# Editing a nanobody against a YdeI/OmpD-associated protein, one step at a time

A single phenylalanine in a loop of the target gathers much of this interface around it: an aromatic ring with binder residues on several sides. The target is a bacterial protein of the "Bacteriocin-protection, YdeI or OmpD-Associated" family, and the sequence shown may be one domain of it. The binder is a nanobody, whose three variable loops (CDR1, CDR2 and CDR3) do most of the touching.

Target sequence: MRHNLDEARLLYVTNRDDWRNWLEQHYRSEREVWLVYYKKHTGKLRISYNDAVEEALCFGWIDSIVKSIDGDSYAQRFSVRNPKTAYSQANKERLKALIQQGKVVEEVLVTLGNLAEEQFEIPSDILEALKANAKAWENFQELSEPYIRVRIAFIAAARKRPAEFEKRLRYFIEMTEKNKRFGFGGIEKVWESPSPSSLVP

Starting nanobody: QVQLQESGGGLVEAGGSLRLSCLGSGLIGIIVEMGWFRQAPGKEREFVASIIIVDEDTNYADSVKGRFTISRDNAKNTVYLQMSSLKPEDTAVYYCAGMNSDLEPVWGQGTQVTVSS

A model of the two together, with the target as the first chain:
Amino acid sequence: MRHNLDEARLLYVTNRDDWRNWLEQHYRSEREVWLVYYKKHTGKLRISYNDAVEEALCFGWIDSIVKSIDGDSYAQRFSVRNPKTAYSQANKERLKALIQQGKVVEEVLVTLGNLAEEQFEIPSDILEALKANAKAWENFQELSEPYIRVRIAFIAAARKRPAEFEKRLRYFIEMTEKNKRFGFGGIEKVWESPSPSSLVP
Amino acid sequence: QVQLQESGGGLVEAGGSLRLSCLGSGLIGIIVEMGWFRQAPGKEREFVASIIIVDEDTNYADSVKGRFTISRDNAKNTVYLQMSSLKPEDTAVYYCAGMNSDLEPVWGQGTQVTVSS
């Protein structure tokens, strides 16, 4: 099945510097672009998905959907972010690191307030459930702060669906008790830090 | 919403092969990574394999490296787990999972794989 990309703007870049250069020149004048990702069998180079997402955020752009172009390639949509939409916790964590690297352009930076100093509070019921499992609590304290914030935000997002909330909480506690990460480790690579208290990315 | 449906589970002899399928539907275009977990009786769910959709970067648990291969069929929105050299220790319910760029997972309902000795 072919995707409806017949007149989409396509851009092929192989590294984050080329993608960033395009964004610097076009982020105010263009509203969307589709990055071409050639499949492995072609042998062509590809920008990493994680790098592409990070550079886009620096310019007030965001990824959305992926579609197949043909048998040799995918297209990943990037577009101007809706300023009325709140940042997800994952994107807040990406932005905190990018701000410290000095990569976020001034136009975007002024819209973010003091994100690096934003307080994150673990809801008391979640915190009490973690403390009630001694091994989970011990292992929890070794987790990076960005990982903690993203996972707690995911659990809390289900609060209006009590059965789903309980399932997410139970699963997180069980994995933490066994000292296992919740996730695949692919797109989560950006959260791996030697120390939660490190001020250097 | 995104829905994931596994298929291909069953009974197989040790040393045999089996291919699991995971069909994605709904807003599947927002899923950026897909993969497999498994849960054996009396044990916790563990990671098996994953693939980042657009750059096809793959990850495997050490226990399955060299025996299992994850792949994707874009025309069908389907991810496969090709399992070979199966062992009784591979007996488990296998779950397909997808993750969006916000690190929010969605799970399938699971398919049983039983490896007889």

Residues are numbered sequentially along each chain. The phenylalanine is F184, and in the starting model the binder's E33, F37, F47, S50, A97 and M99 all lie against it. Elsewhere, the binder's E56 sits by the target's lysines K39 and K40, and its D102 meets the target's S88. Structures and outcomes alike are computed, not measured, and may be mistaken.

Each step makes its edits on the baseline, the best design so far. An edit stays only if the baseline changes.

Step 1. What happens if V32I, V54K and E104M are made together? In CDR1, V32 rests on the target's Y49 and I187. In CDR2, V54 sits among Y37, Y49 and V66, and in CDR3, E104 lies against F154. The triple variant is predicted to bind far worse, so the baseline stays as it was. The model gives no trustworthy placement for the edited residues, so there are no new contacts to read. One plausible problem is V54K, which puts a charge where a greasy side chain met two aromatic rings, but the three edits cannot be separated.

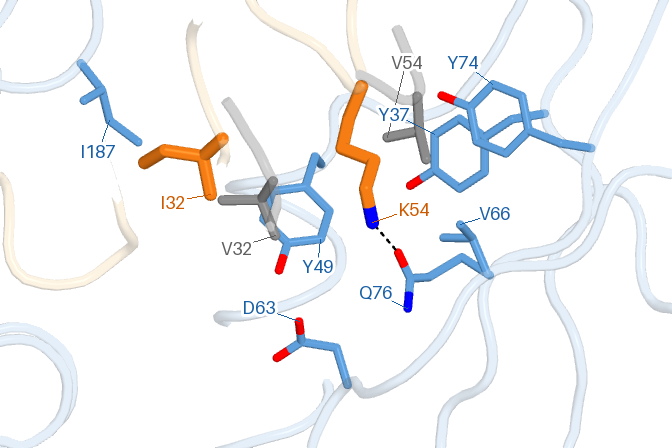
Close-up of V54K and V32I, with the old side chains gray, the new ones orange and the target's residues, including Y37, Y49, V66 and I187, blue. The close-ups each come from a single predicted structure, whose polar contacts are dashed; the discussion ignores those that don't recur across predictions.

Step 2. Can E33I and G98Y improve the surroundings of F184? The side chain of E33, in CDR1, touches F184 and G186 and hydrogen-bonds to the backbone of G186 and I187. G98, in CDR3, only just reaches F184. With both edits, predicted affinity is lower, and neither is kept. I33 still touches F184 but has lost its hydrogen bonds, and Y98 finds no lasting partner. Nearby, S50 gains a hydrogen bond to the backbone of F184, while G29 loses its backbone pairing with V66. A likely factor is that isoleucine's side chain cannot hydrogen-bond as glutamate's did.

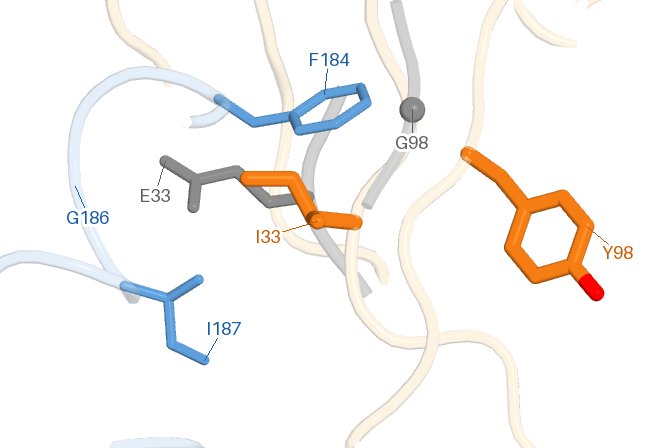
Close-up of E33I and G98Y, with the target's F184, G186 and I187.

Step 3. What if CDR1 takes G29S and V32P? G29 pairs with V66 of the target, backbone to backbone, and V32 rests on Y49 and I187. The double variant is predicted to bind better, so S29 and P32 both join the baseline. S29 keeps the pairing with V66 and adds contact with I65. P32 keeps Y49 but gives up I187, which E33 now touches instead. S50 also gains a hydrogen bond to the backbone of F184. Perhaps serine helps by offering a small side chain where glycine has none, though the steps don't test either edit alone.

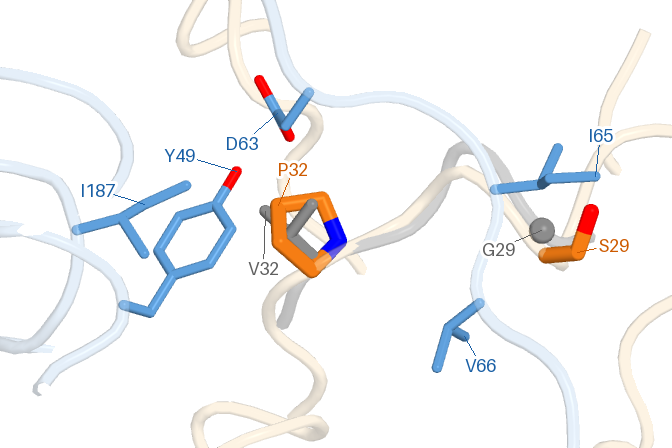
Close-up of G29S and V32P, with the target's Y49, D63, I65, V66 and I187.

Step 4. Is there room for larger side chains through S50R and D102Y? S50, in CDR2, packs against F184 and hydrogen-bonds to its backbone through its side chain. D102, in CDR3, touches S88 and hydrogen-bonds to it. This pair is a far poorer predicted binder, and the baseline is unchanged. R50 leaves F184 for L199, while Y102 still touches S88 but without the hydrogen bond. E33 also loses its hold on G186. Arginine is probably too large to take serine's place beside F184, although D102Y may share the blame.

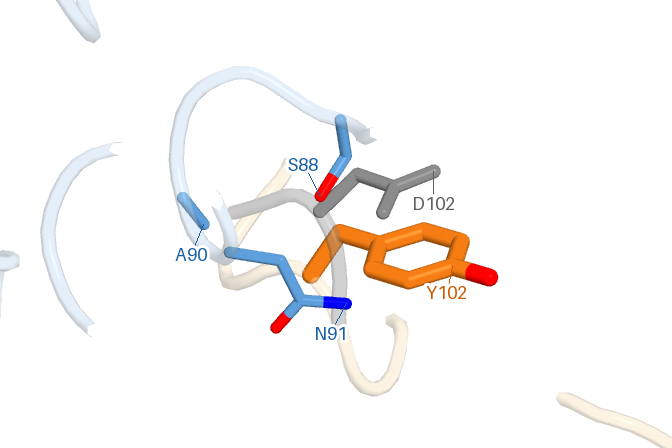
Close-up of D102Y, with the target's S88, A90 and N91.

Step 5. Would leucine serve as well in two greasy spots, as M99L and P105L? Both residues are in CDR3: M99 packs against F184 and I187, and P105 against F154. The swap is predicted to weaken binding greatly, so M99 and P105 remain. Yet L99 keeps both of its partners, and L105 keeps F154 and adds F182. Some contacts are lost elsewhere, among them I52 with Y49 and D55 with Y37, but E56 gains Y74. These contacts do not explain so large a drop.

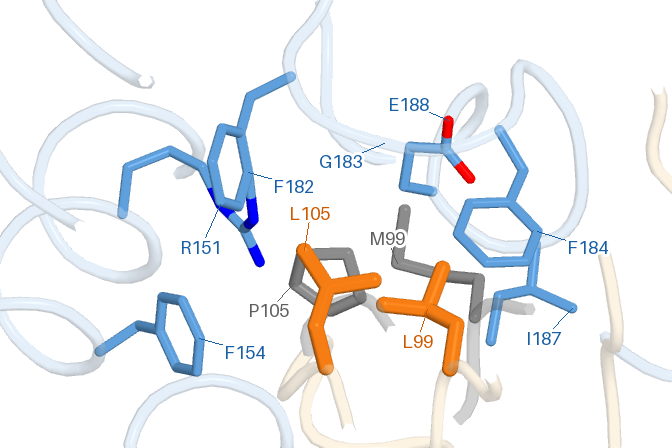
Close-up of M99L and P105L, with target residues including F154, F182, F184 and I187.

Step 6. How does the binder take a change of charge at three places, D57N, A97K and G98D? D57, in CDR2, comes only loosely near the target's K40. In CDR3, A97 packs against F184 and G98 skirts the same ring. Predicted affinity is far lower, and all three edits are dropped. The modelled placement is too uncertain to show what the new side chains touch. Losing a negative charge near K40 could hurt, but nothing here singles out D57N.

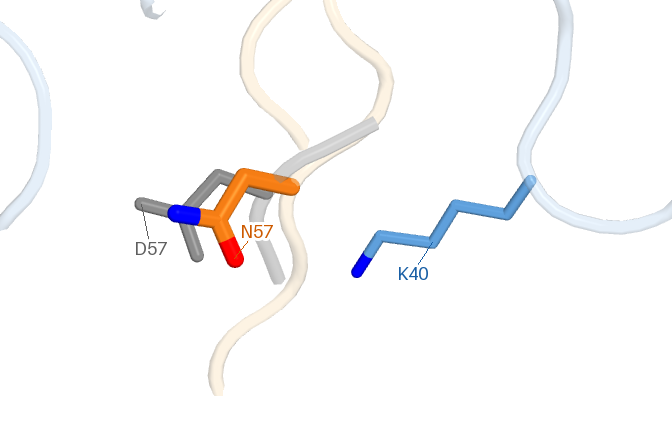
Close-up of D57N, with the variant laid onto the earlier design's pose and the target's K40 shown.

Step 7. Does more bulk in CDR1 and a new charge in CDR2 help, as S29I and T58E? S29 touches I65 and pairs with V66 through its backbone, while T58 has no lasting contact. The result is a poorer predicted binder, so S29 and T58 stay. I29 keeps the backbone pairing but not the contact with I65, E58 comes only loosely near K40, and S101 picks up Y49. The changes are small and mixed, and don't clearly account for the result.

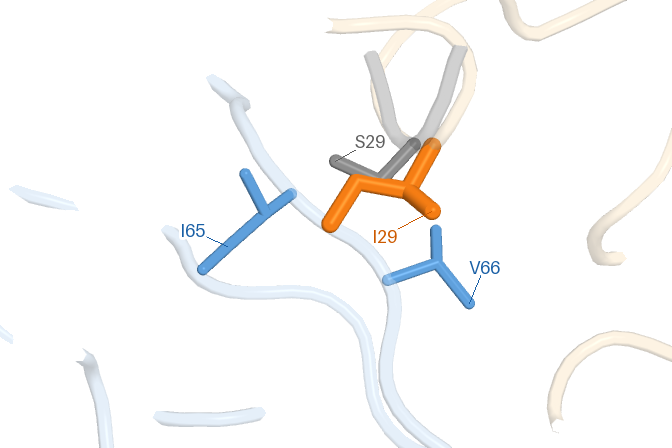
Close-up of S29I, with the target's I65 and V66.

Step 8. What do E33Q, I52P and V54I do together? E33 touches F184, G186 and I187, with side-chain hydrogen bonds to the backbone of the last two, but it also lies near E188, a like charge. I52 packs against Y49, G186 and I187, and V54 against Y37, Y49 and V66. As a set, they are predicted to bind far worse, and the baseline holds. Q33 keeps only F184, P52 has no lasting contact, and I54 keeps only Y37. D57 does form a salt bridge with K40. The lost greasy contact at position 52 is a likely contributor, but the edits came as a group.

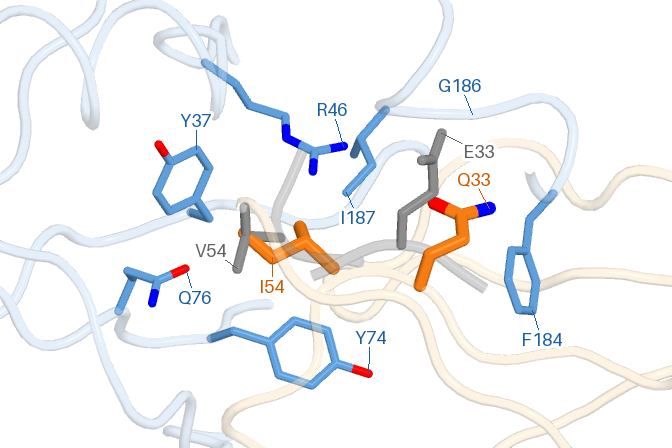
Close-up of V54I and E33Q, with target residues including Y37, F184, G186 and I187.

Step 9. Could the same stretch of CDR2 accept I52N and V54W, with S101E added in CDR3? I52 still packs against Y49, G186 and I187, and V54 against Y37, Y49 and V66, while S101 hydrogen-bonds to R94 through its backbone. Binding is predicted to be far weaker, so none of the three is adopted. Once more the model cannot place the changed residues reliably. Asparagine is polar where isoleucine met greasy surface, which may be part of the trouble, but the other two edits could matter as much.

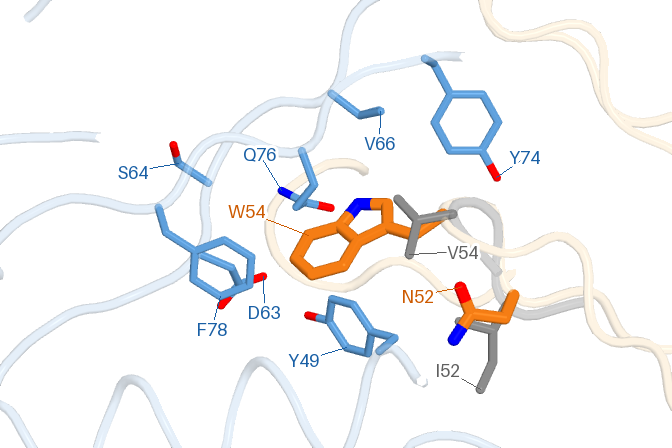
Close-up of V54W and I52N, with the variant laid onto the earlier design's pose and target residues including Y49, V66 and Y74.

Step 10. What if two CDR3 acids become greasy, as D102L and E104M? D102 touches S88 and hydrogen-bonds to it, and E104 packs against F154. The pair makes a far poorer predicted binder, and both acids stay in the baseline. No dependable placement emerges for L102 or M104. Leucine's side chain cannot replace the hydrogen bond to S88, which is a reasonable suspect, though E104M is not cleared.

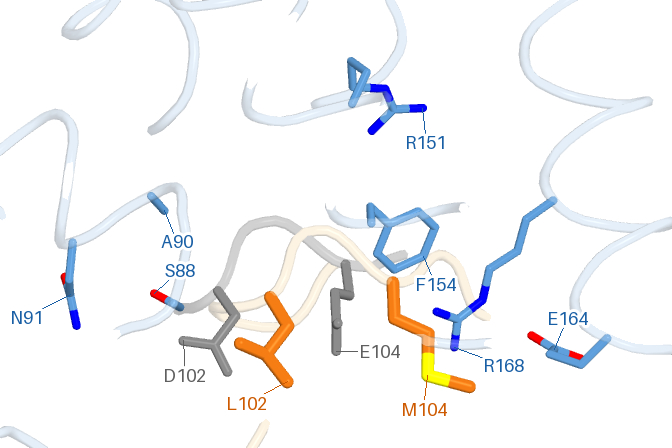
Close-up of D102L and E104M, with target residues including S88, N91, R151 and F154.

Step 11. What if two acids lose their charge but stay polar, as E33Q and D102N? E33 has its contacts with F184, G186 and I187 and its like-charged neighbor E188, and D102 has its hydrogen bond to S88. This version is predicted to bind better, so Q33 and N102 enter the baseline. Q33 keeps F184, I187 and the hydrogen bond to the backbone of I187, but gives up G186. N102 keeps both its contact and its hydrogen bond with S88. Glutamine may ease the repulsion from E188 while still hydrogen-bonding, though the gain belongs to the pair.

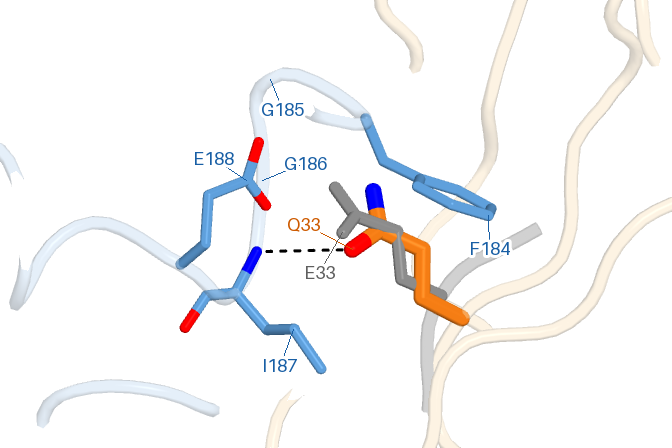
Close-up of E33Q, with the target's F184, G185, G186, I187 and E188.

Step 12. What follows from E56G and L103F? E56, in CDR2, packs against K39 and K40 and hydrogen-bonds to the backbone of K40 through its side chain, and to K40 again through its own backbone. L103, in CDR3, packs against A90, V150, I187, E188 and W191. Predicted affinity falls far below the baseline's, and E56 and L103 remain. F103 keeps every one of those partners and adds a backbone hydrogen bond to R151. G56 merely grazes K40 and R46. The likelier weak point is therefore glycine, which has neither side chain nor charge to offer the lysines, but L103F was not tested separately.

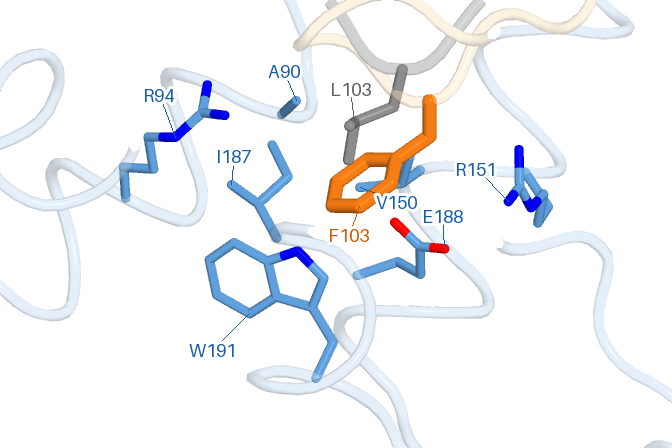
Close-up of L103F, with target residues including A90, V150, I187, E188 and W191.

Step 13. Is a small polar residue enough beside the lysines, as E56S, with N100S in CDR3? E56 has the same contacts with K39 and K40 as before, and N100 only brushes I187. The outcome is predicted to be far worse binding, and the baseline does not move. S56 has no lasting contact, and S100 comes only loosely near Y49, D63 and S64. The whole pose also shifts: I30 takes over the backbone pairing with V66 from S29, and Q33 loses I187. Serine is short and uncharged, so it probably cannot stand in for glutamate here, though the shift clouds the comparison.

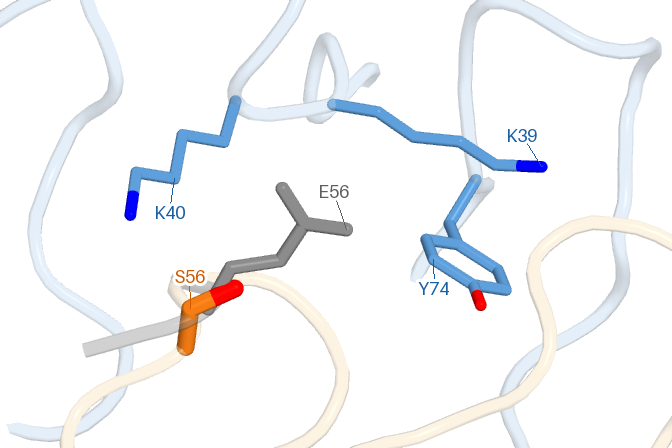
Close-up of E56S, with the target's K39, K40 and Y74.

Step 14. Can CDR2 take S50T and D55Y? S50 packs against F184 and hydrogen-bonds to its backbone. D55 hydrogen-bonds to R46 through its own backbone and to the backbone of Y49 through its side chain. The variant is predicted to bind far worse, leaving S50 and D55 in place. T50 still touches F184 but loses the hydrogen bond. Y55 packs against R46, I47 and S48 and keeps the backbone bond to R46, but not the one to Y49. The pose shifts too, and Q33 leaves F184. Tyrosine's bulk may disturb this spot, but S50T could also contribute.

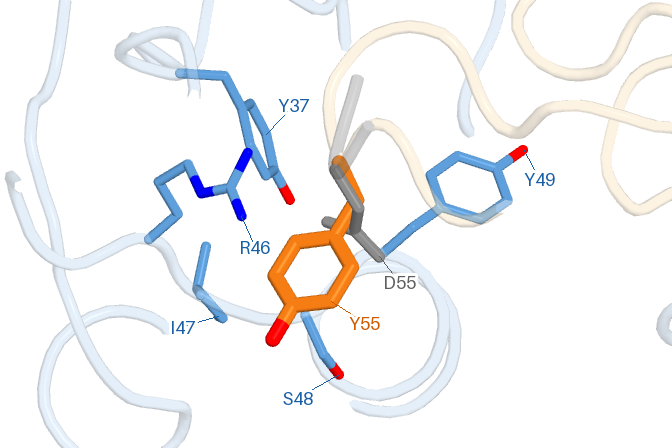
Close-up of D55Y, with the target's Y37, R46, I47, S48 and Y49.

Step 15. What becomes of the binder with I30L, A97K and L103D? I30, in CDR1, touches I65. In CDR3, A97 packs against F184, and L103 has its broad greasy contact with A90, V150, I187, E188 and W191. The trio is predicted to strengthen binding, and L30, K97 and D103 all join the baseline. The pose shifts. L30 now pairs with V66 through its backbone, S29 touches I65 and K67, and L27 gains a backbone hydrogen bond to K67. K97 stays against F184, while D103 touches only S88. Giving up so much greasy contact at position 103 would not suggest a gain. The new pose may make up for it, but the contacts don't settle the matter.

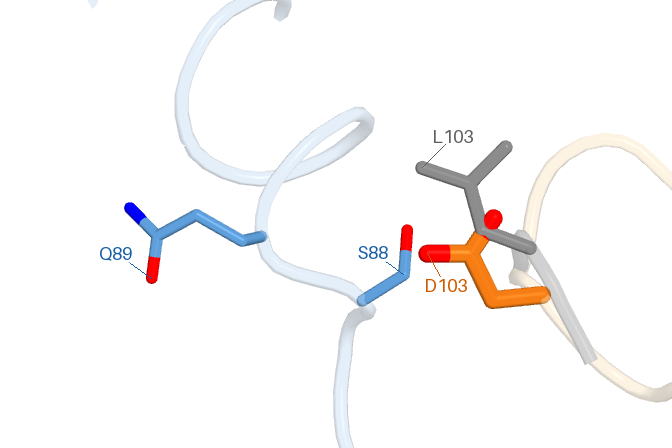
Close-up of L103D, with the old binder laid onto the new pose and the target's S88 and Q89 shown.

Step 16. How much does the shape of two loop residues matter, tested by I53P and S101T? I53, in CDR2, packs against V66 and Y74. S101, in CDR3, packs against V53, hydrogen-bonds to D63 and N91 through its side chain, and reaches Y49, D63, S88 and N91 through its backbone. This variant is a far poorer predicted binder, so I53 and S101 stay. P53 barely meets Y74, and T101 is left with only loose approaches to Y49, D63, S88 and N91. N100 also loses its hydrogen bond to the backbone of D63. Threonine's extra bulk may not fit so closely bonded a site, though I53P could also play a part.

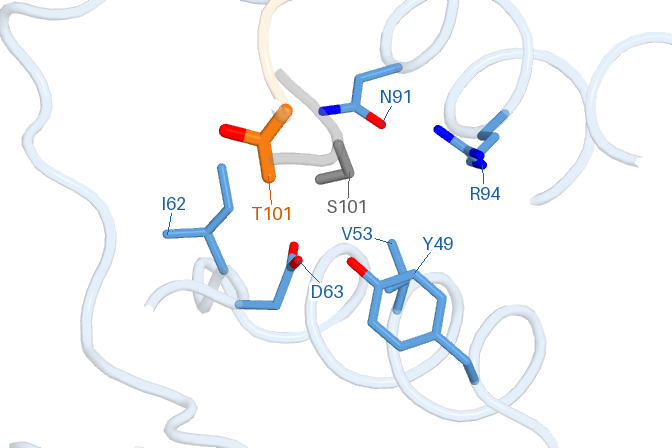
Close-up of S101T, with target residues including Y49, V53, D63 and N91.

The overall best is the design from step 15, which carries G29S, I30L, V32P, E33Q, A97K, D102N and L103D. It is predicted to bind far better than the starting nanobody.

Final nanobody: QVQLQESGGGLVEAGGSLRLSCLGSGLISLIPQMGWFRQAPGKEREFVASIIIVDEDTNYADSVKGRFTISRDNAKNTVYLQMSSLKPEDTAVYYCKGMNSNDEPVWGQGTQVTVSS

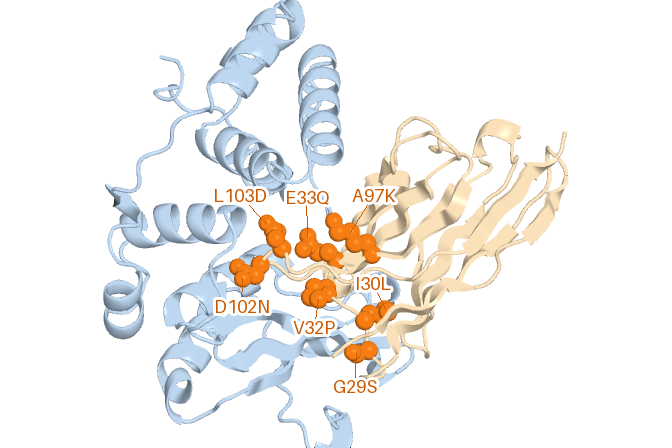
The whole final complex, with the target pale blue, the binder pale orange and the side chains that differ from the start shown as orange spheres.

What does this target want from a binder? Around F184, the predictions favor a small serine at position 50, where arginine and threonine each appeared in a far weaker design. F37, F47 and M99 supply greasy contact with the same ring. K97 is compatible with it in the best design, though lysine there also appeared in a losing set.

Beside K40 and R46, the predictions favor glutamate at position 56: glycine and serine both came with large losses. D55 also looks worth keeping for its hydrogen bond to the backbone of Y49. Between them, I52 and V54 supply greasy contact, and every replacement tried at either position belonged to a far weaker set.

Near S88, position 102 seems to need a compact side chain that can hydrogen-bond. Aspartate and asparagine both do this in the models, while tyrosine and leucine came with large losses. S101 is best left alone, since glutamate and threonine both accompanied steep drops.

In CDR1, small S29 and P32 came in together with a gain, and isoleucine at 29 came with a loss. At position 33, glutamine suits the neighborhood of E188, although it also appeared in one losing set. Position 103 is less clear, because aspartate arrived with two other edits and a shifted pose.

Overall, the predictions favor keeping acids near the target's lysines and arginines, greasy side chains against its aromatic rings, and compact polar ones where hydrogen bonds are close. They advise against bulk at 50, lost charge at 56 and lost hydrogen bonding at 102. Most edits were tested in company, so these are leads to test singly, not settled rules.